The target is the Coenzyme Q-binding protein COQ10 START domain-containing protein from Candida.

Target sequence: MPSIQTNIIIQAPPELVRQKFFDYRSYPRWNPFMVSFQKYTNTSDPQLNEGDELQIDLKLKGMNHTSTMYPTILTKTESSLAWKGVLVSDWIFYGIHSFTIEPLDGGTRTLFVQSERFGGLLVYILQLFGVFRKTKESFIEFNEALKDEAEKLAHQC

Starting minibinder sequence: SSETARKIRQLRQLLSFLQQLSSQLRERQDNTANALDDLIENGDDSDEDVREAIEELRDLDDIFRFFTRLLRDIIRFVRRRLRREEDALRSQ

Folding the sequences together gives this model.
Amino acid sequence: MPSIQTNIIIQAPPELVRQKFFDYRSYPRWNPFMVSFQKYTNTSDPQLNEGDELQIDLKLKGMNHTSTMYPTILTKTESSLAWKGVLVSDWIFYGIHSFTIEPLDGGTRTLFVQSERFGGLLVYILQLFGVFRKTKESFIEFNEALKDEAEKLAHQC
Amino acid sequence: SSETARKIRQLRQLLSFLQQLSSQLRERQDNTANALDDLIENGDDSDEDVREAIEELRDLDDIFRFFTRLLRDIIRFVRRRLRREEDALRSQ
């Protein structure tokens, strides 16, 4: 099963990184990968909760197409988020996308980790076309944009 | 229902994406087949390097044919599922 794991060190305390990361309504302004991000269910509650469905527009680096996903949140804590997206069925294609926000140096810096595991028959086709390499590059762009936003916020504080 | 409409939208987006991949895969298969034909027709088959290149291209052609068939089968499955969801929406 292919998997992607990326991380980045952000020169900001974890609480500022969490503030930017969980402010999903702001993603269209700064996020080059998740260009739209909103709740699809339980929309009157602004918080992300386990069991919520999301509507996320993804743009992979170097591609002109936007793909819309409707994943379901599996876990949510103060410092982590994971969701599962299924296309047609697990047998065809699924992804488990995960984020963690970990303190470094006594909480003065942050280790941000973004990862995903993929399954299903479509995986073999997507490997042929380098889709997972492009996905990893898009994760890196997300991470760098979040770093820029969080460090900018830290300078204003 | 709104759930059925969402499934239809997702299946249409997926089908469009898979058809794009199918076109790209066919192009790669055609390029490989052409390169193989050219090497067989114009290459010196007494040359070990030419024989090895032909064998590699045949292996690559087999790989592309396998994935072309797999992708065709996935597309057919998605089309059938899309048809069922569209029929369900019309019966509401």
């Amino acid at each position: 099963m292919p998997s992607i794991q990326t991380n980045i060190i952000i020169q900001a305390p974890p609480e500022l990184v969490r503030q930017k990361f969980f402010d999903y309504r702001s993603y269209p302004r700064w996020n080059p990968f998740m260009v739209s991000f909103q709740k699809y269910t339980n929309t009157s509650d602004p918080q992300l909760n386990e069991g919520d469905e999301l509507q996320i527009d993804l743009k992979l680096k170097g591609m002109n197409h936007t793909s819309t996903m409707y994943p379901t949140i599996l876990t949510k804590t103060e410092s982590s988020l994971a969701w599962k997206g299924v296309l047609v069925s697990d047998w065809i294609f699924y992804g488990i996308h995960s984020f963690t926000i970990e303190p470094l140096d006594g909480g003065t810096r942050t280790l941000f980790v973004q990862s995903e595991r993929f399954g299903g028959l479509l995986v073999y086709i997507l490997q042929l076309f380098g889709v997972f390499r492009k996905t990893k590059e898009s994760f890196i762009e997300f991470n760098e944009a979040l770093k820029d936003e969080a460090e900018k916020l830290a300078h204003q504080c | 229902s709104s759930e059925t409409a969402r499934k239809i939208r997702q299946l249409r987006q997926l089908l469009s994406f898979l058809q794009q991949l199918s076109s790209q895969l066919r192009e790669r298969q055609d390029n490989t087949a052409n390169a193989l034909d050219d090497l067989i027709e114009n290459g010196d088959d007494s040359d070990e390097d030419v024989r090895e290149a032909i064998e590699e291209l045949r292996d690559l052609d087999d790989i592309f044919r396998f994935f072309t068939r797999l992708l065709r089968d996935i597309i057919r499955f998605v089309r059938r599922r899309l048809r069922r969801e569209e029929d369900a929406l019309r019966s509401q």

Every structure and outcome here comes from computational prediction, and none has been measured in an experiment.

What does I74M do in the binder's second helix? It brings a predicted gain. The starting design has no reliably modelled position on the target, whereas M74 rests against target W91, L121 and L122. Methionine is longer and more flexible than isoleucine, which may help it fit this hydrophobic patch. This candidate becomes the baseline.

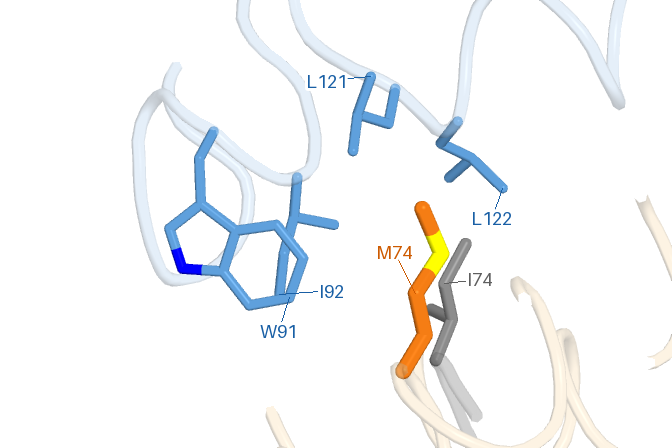
I74M beside target W91, I92, L121 and L122, with the old side chain gray, the new one orange and target residues blue. Each close-up shows one of several predicted models, with close polar atoms joined by dashes; the text goes by what most predictions agree on, which may be fewer bonds.

How does R28H, in the first helix, compare? The result is a predicted loss, and the baseline stays. Binder R28 lies against target F129, but with histidine the complex becomes uncertain. The shorter, mostly neutral side chain may be a poor substitute for arginine beside an aromatic ring.

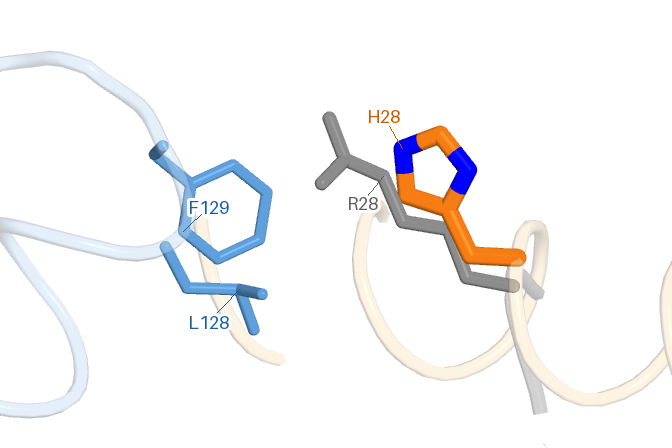
R28H with target L128 and F129.

What follows from R6D, near the start of the first helix? A large predicted loss rules it out. Binder R6 touches target Y40 and Y70 and forms a salt bridge with E53, while the candidate has no dependable placement. Aspartate probably lacks the reach for the tyrosines and puts negative charge near the glutamate.

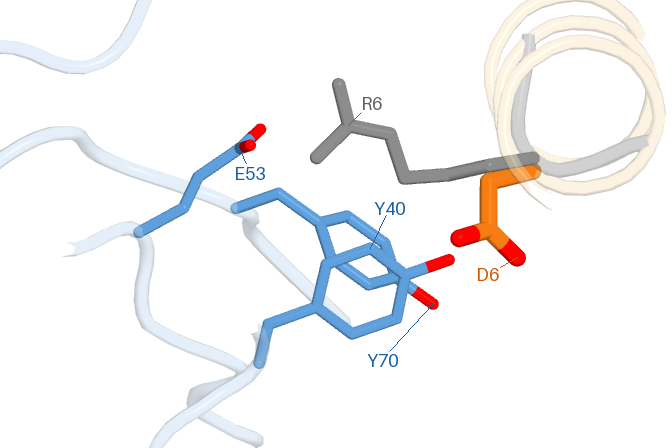
R6D laid onto the earlier design's pose, with target Y40, E53 and Y70.

How does the binder respond to R28F? It suffers a large predicted loss, so R28 stays. Arginine's contact with target F129 gives way to an unresolved binding mode. Two phenylalanines can pack well together, but both rings tried here do worse than arginine, suggesting a preference for flexibility or positive charge.

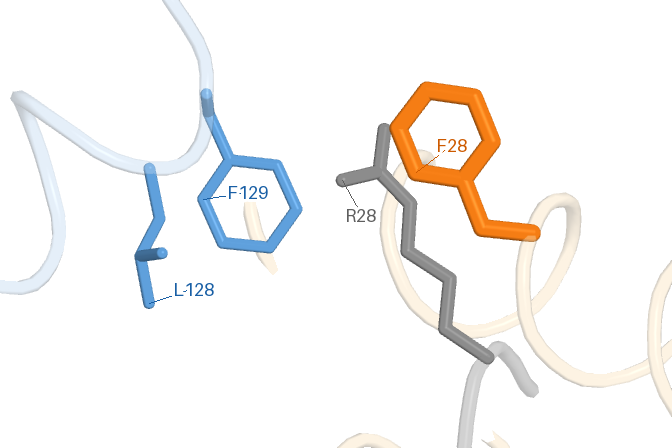
R28F with target L128 and F129.

What is the effect of L14Q, midway along the first helix? The predicted gain is large, and this becomes the baseline. Glutamine touches target L87 and V88, just as leucine does, but other contacts shift. Binder F17 and L18 pick up target L87, and binder L21 picks up L122. Meanwhile, binder R6, F17 and L71 lose their packing with target Y70, L126 and I125, respectively. The polar side chain may let the helix seat differently against this loop, though the contacts do not show why.

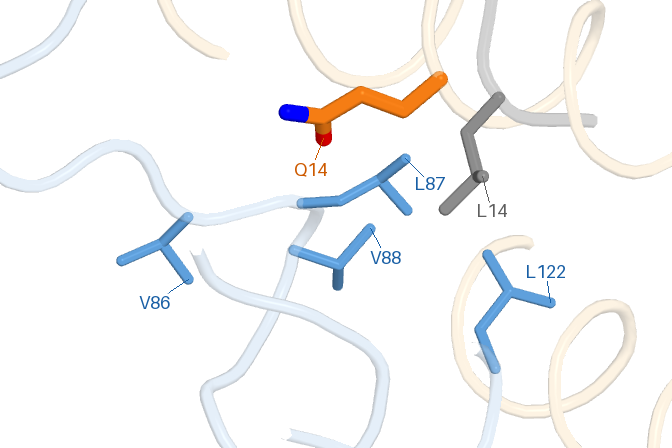
L14Q with target V86, L87, V88 and L122.

What happens with Q24G, further along that helix? It gives a large predicted loss and is dropped. Binder Q24 leans on target F129, which glycine only grazes. Binder L11, L18 and L21 also lose target V88, L87 and I125, respectively. Binder R6 and F17 regain target Y70 and L126, and binder R28 hydrogen-bonds to the target's L128 backbone, but these evidently do not compensate. Glycine removes packing surface and may also loosen the helix.

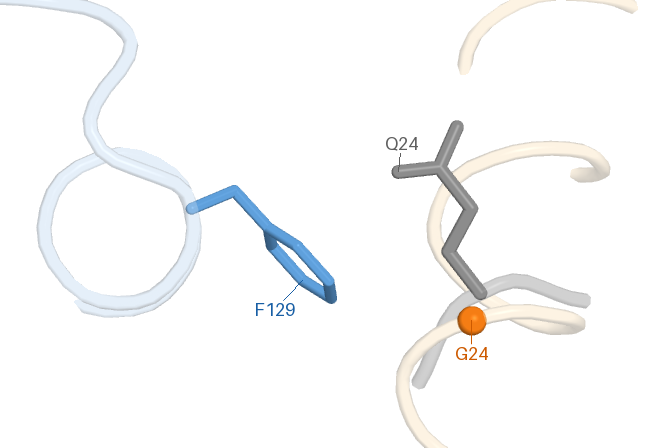
Q24G with target F129.

Where does F17Y leave the design? With a large predicted loss, so phenylalanine is kept. Binder F17 sits against target L87, whereas the tyrosine candidate cannot be placed with confidence. The added hydroxyl may be too bulky or too polar for these leucine-rich surroundings.

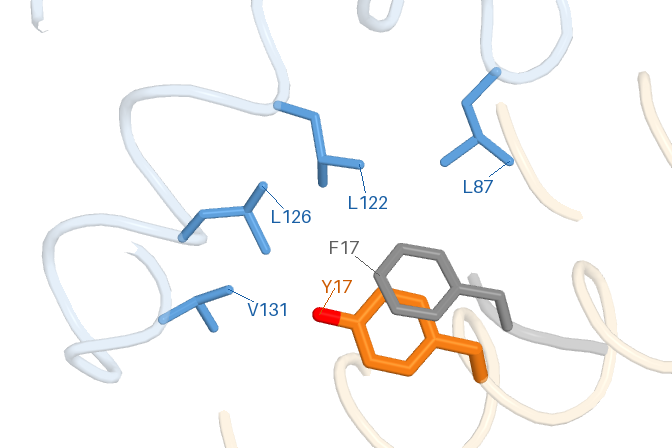
F17Y with target L87, L122, L126 and V131.

What does S2R do at the binder's N-terminus? The prediction is essentially unchanged, as is the baseline. Serine has no stable target contact, while arginine reaches target Y40. Binder R6 and F17 add contacts with target Y70 and L126, but binder L11 loses target V88, and binder E3 comes close to the like-charged target E53. These effects may cancel out.

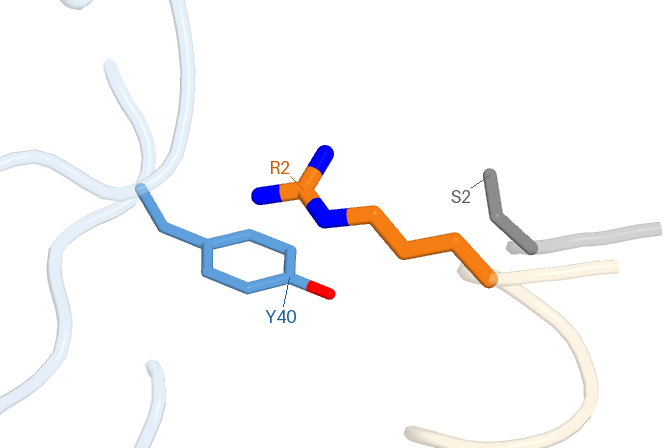
S2R with target Y40.

How do S1N and E3H fare together? They make no appreciable predicted difference and are not carried forward. Neither position holds a lasting contact with the target before or after, which probably explains the tolerance. Binder L21 loses target I125 at no evident cost.

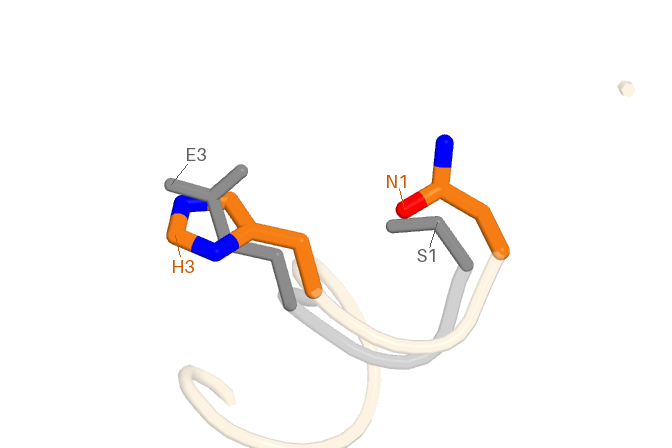
S1N and E3H, with no target residue near enough to be drawn.

What comes of pairing L21I with L71F? The pair is set aside after a large predicted loss. In the baseline, binder L21 nestles among target L122, I125 and F129, while binder L71 just brushes L122 and I125. The candidate has no well-defined docking position. Isoleucine's branching near the backbone could spoil the fit, or phenylalanine could crowd it, but the two effects cannot be separated.

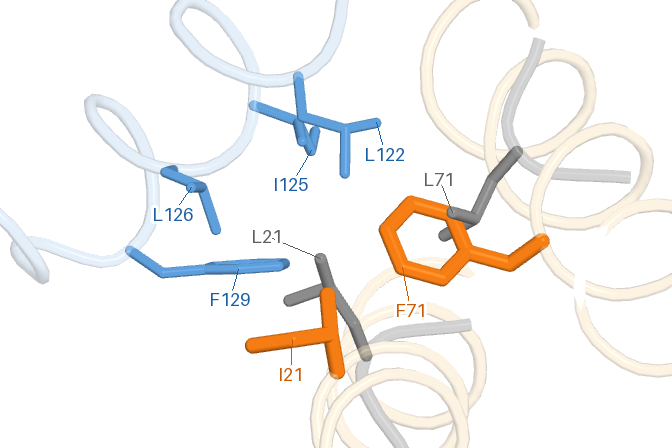
L21I and L71F with target L122, I125, L126 and F129.

And F17L combined with R28Q? A large predicted loss leaves the baseline in place. Binder F17 and R28 contact target L87 and F129, respectively, and without them the arrangement is uncertain. One substitution removes an aromatic ring and the other a positive charge, so either or both could be responsible.

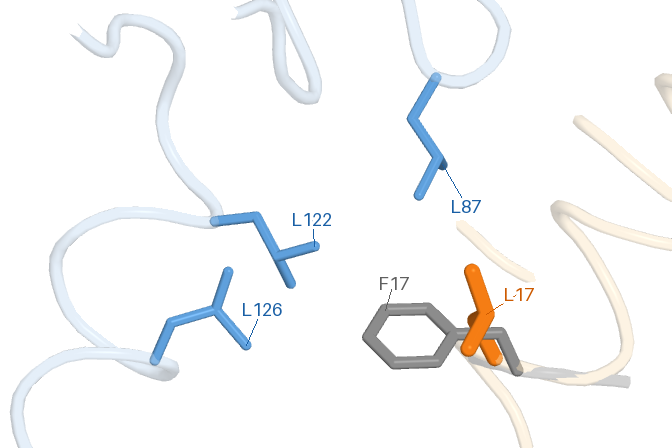
F17L laid onto the earlier design's pose, with target L87, L122 and L126.

What do L11E and L21K do as a pair? They produce a large predicted loss and are discarded. Binder L11 meets target V88, and binder L21 meets L122, I125 and F129, but the candidate finds no convincing fit. Both substitutions put charge against hydrophobic surface, a likely penalty, although neither is tested alone.

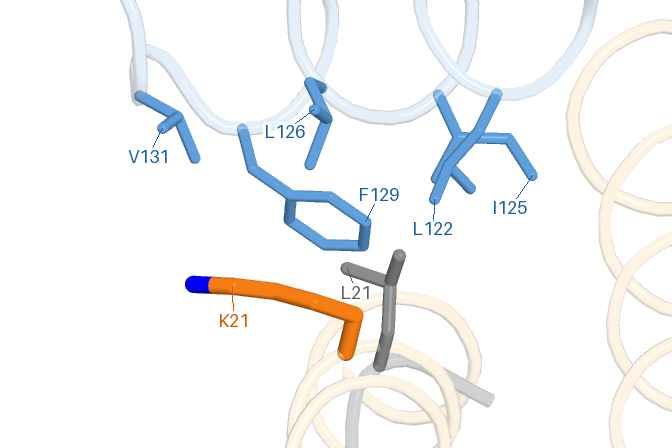
L21K with target L122, I125, L126, F129 and V131.

How does R28K compare with the baseline? The two are about level in the prediction, and arginine is retained. Lysine lies against target F129 as arginine does. Alongside the histidine and phenylalanine results, this suggests that a long, flexible, positive side chain suits the position, perhaps through attraction between the charge and the aromatic ring.

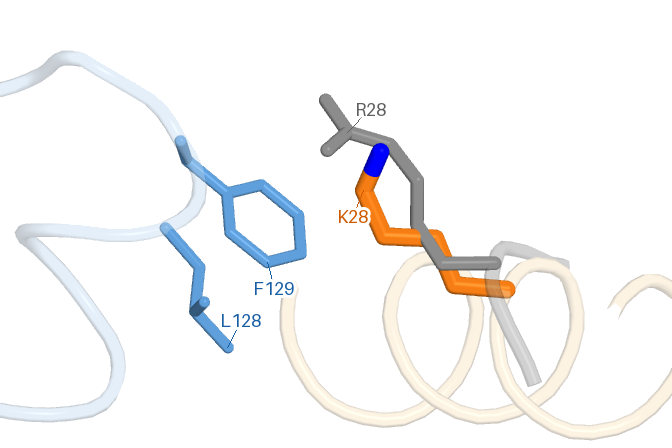
R28K with target L128 and F129.

What is the outcome of Q14L with L25V? The predicted loss is large, so neither is adopted. Binder Q14 contacts target L87 and V88, and binder L25 contacts F129, while the candidate has no trustworthy placement. Undoing L14Q could by itself account for a large loss. However, the earlier baseline with L14 does dock confidently, so the shorter valine may do additional harm.

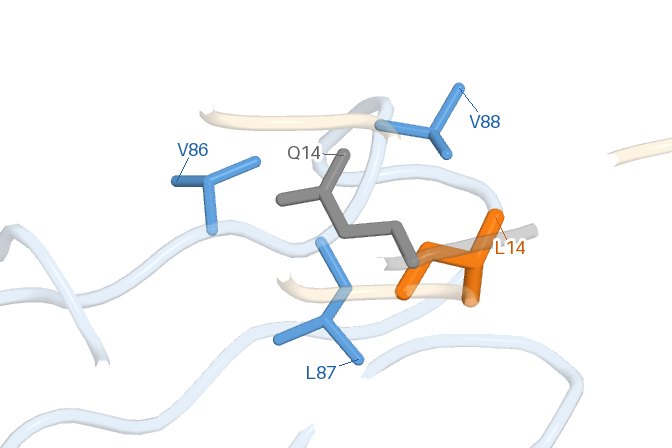
Q14L with target V86, L87 and V88.

What do R9Y and F64I, one in each helix, do together? They yield a predicted gain, and both enter the baseline. Binder R9 only skims target Y40, and Y9 similarly skims Y70. Binder F64 rests on target L128, which I64 hardly reaches. These light contacts do not explain the gain, and neither substitution can be credited alone.

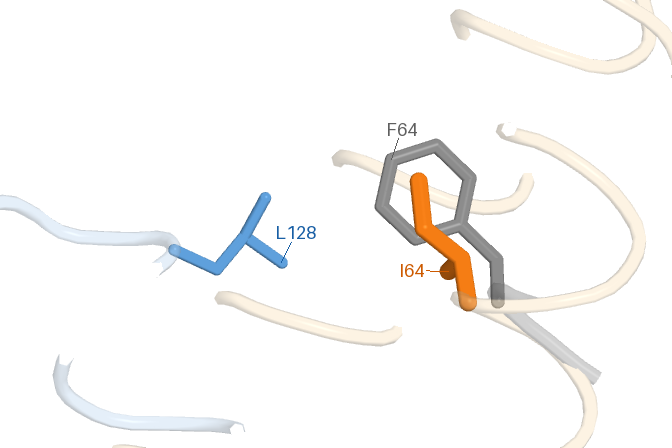
F64I with target L128.

That candidate is the best overall. It carries R9Y, L14Q, F64I and I74M, and shows a large predicted gain over the start, with a confidently modelled interface.

Final sequence: SSETARKIYQLRQQLSFLQQLSSQLRERQDNTANALDDLIENGDDSDEDVREAIEELRDLDDIIRFFTRLLRDMIRFVRRRLRREEDALRSQ

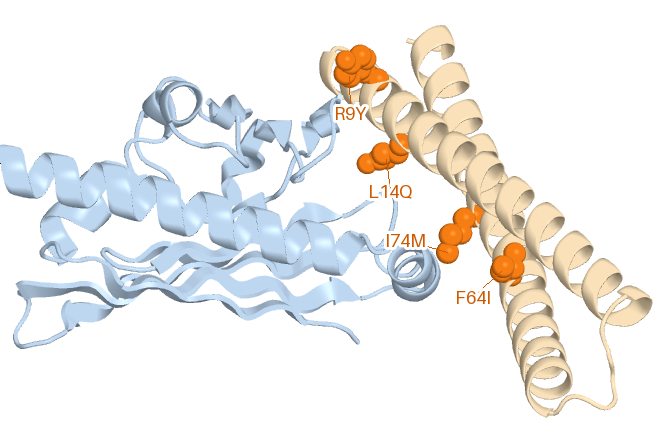
The whole final complex, with the target pale blue, the binder pale orange and side chains that differ from the start as orange spheres.

The predictions favor two helices covering a mostly hydrophobic target surface. On the binder's first helix, L11, F17 and L18 provide nonpolar contacts to the target's L87 and V88 loop, where position 14 does better with glutamine than leucine. Binder L21 fits among target L122, I125, L126 and F129. Binder Q24, L25 and R28 also gather around F129, with R28 hydrogen-bonding to the target's L128 backbone, and lysine serves about as well at that position. Binder R6 supplies a long, positive side chain for target Y40 and E53, while binder Q10 meets target Y70.

On the second helix, the predictions favor methionine over isoleucine at 74, against target W91, I92, L121 and L122. Binder F67, L70, F77 and V78 extend the hydrophobic cover, and binder R81 hydrogen-bonds to target S89 and the V88 backbone, though these positions are never varied.

The predictions disfavor aspartate at binder position 6, tyrosine at 17, glycine at 24 and the rings tried at 28. Charges at 11 and 21 also look unsuitable, on the evidence of a paired substitution. The binder's first three positions appear tolerant, with little to gain from the substitutions tried.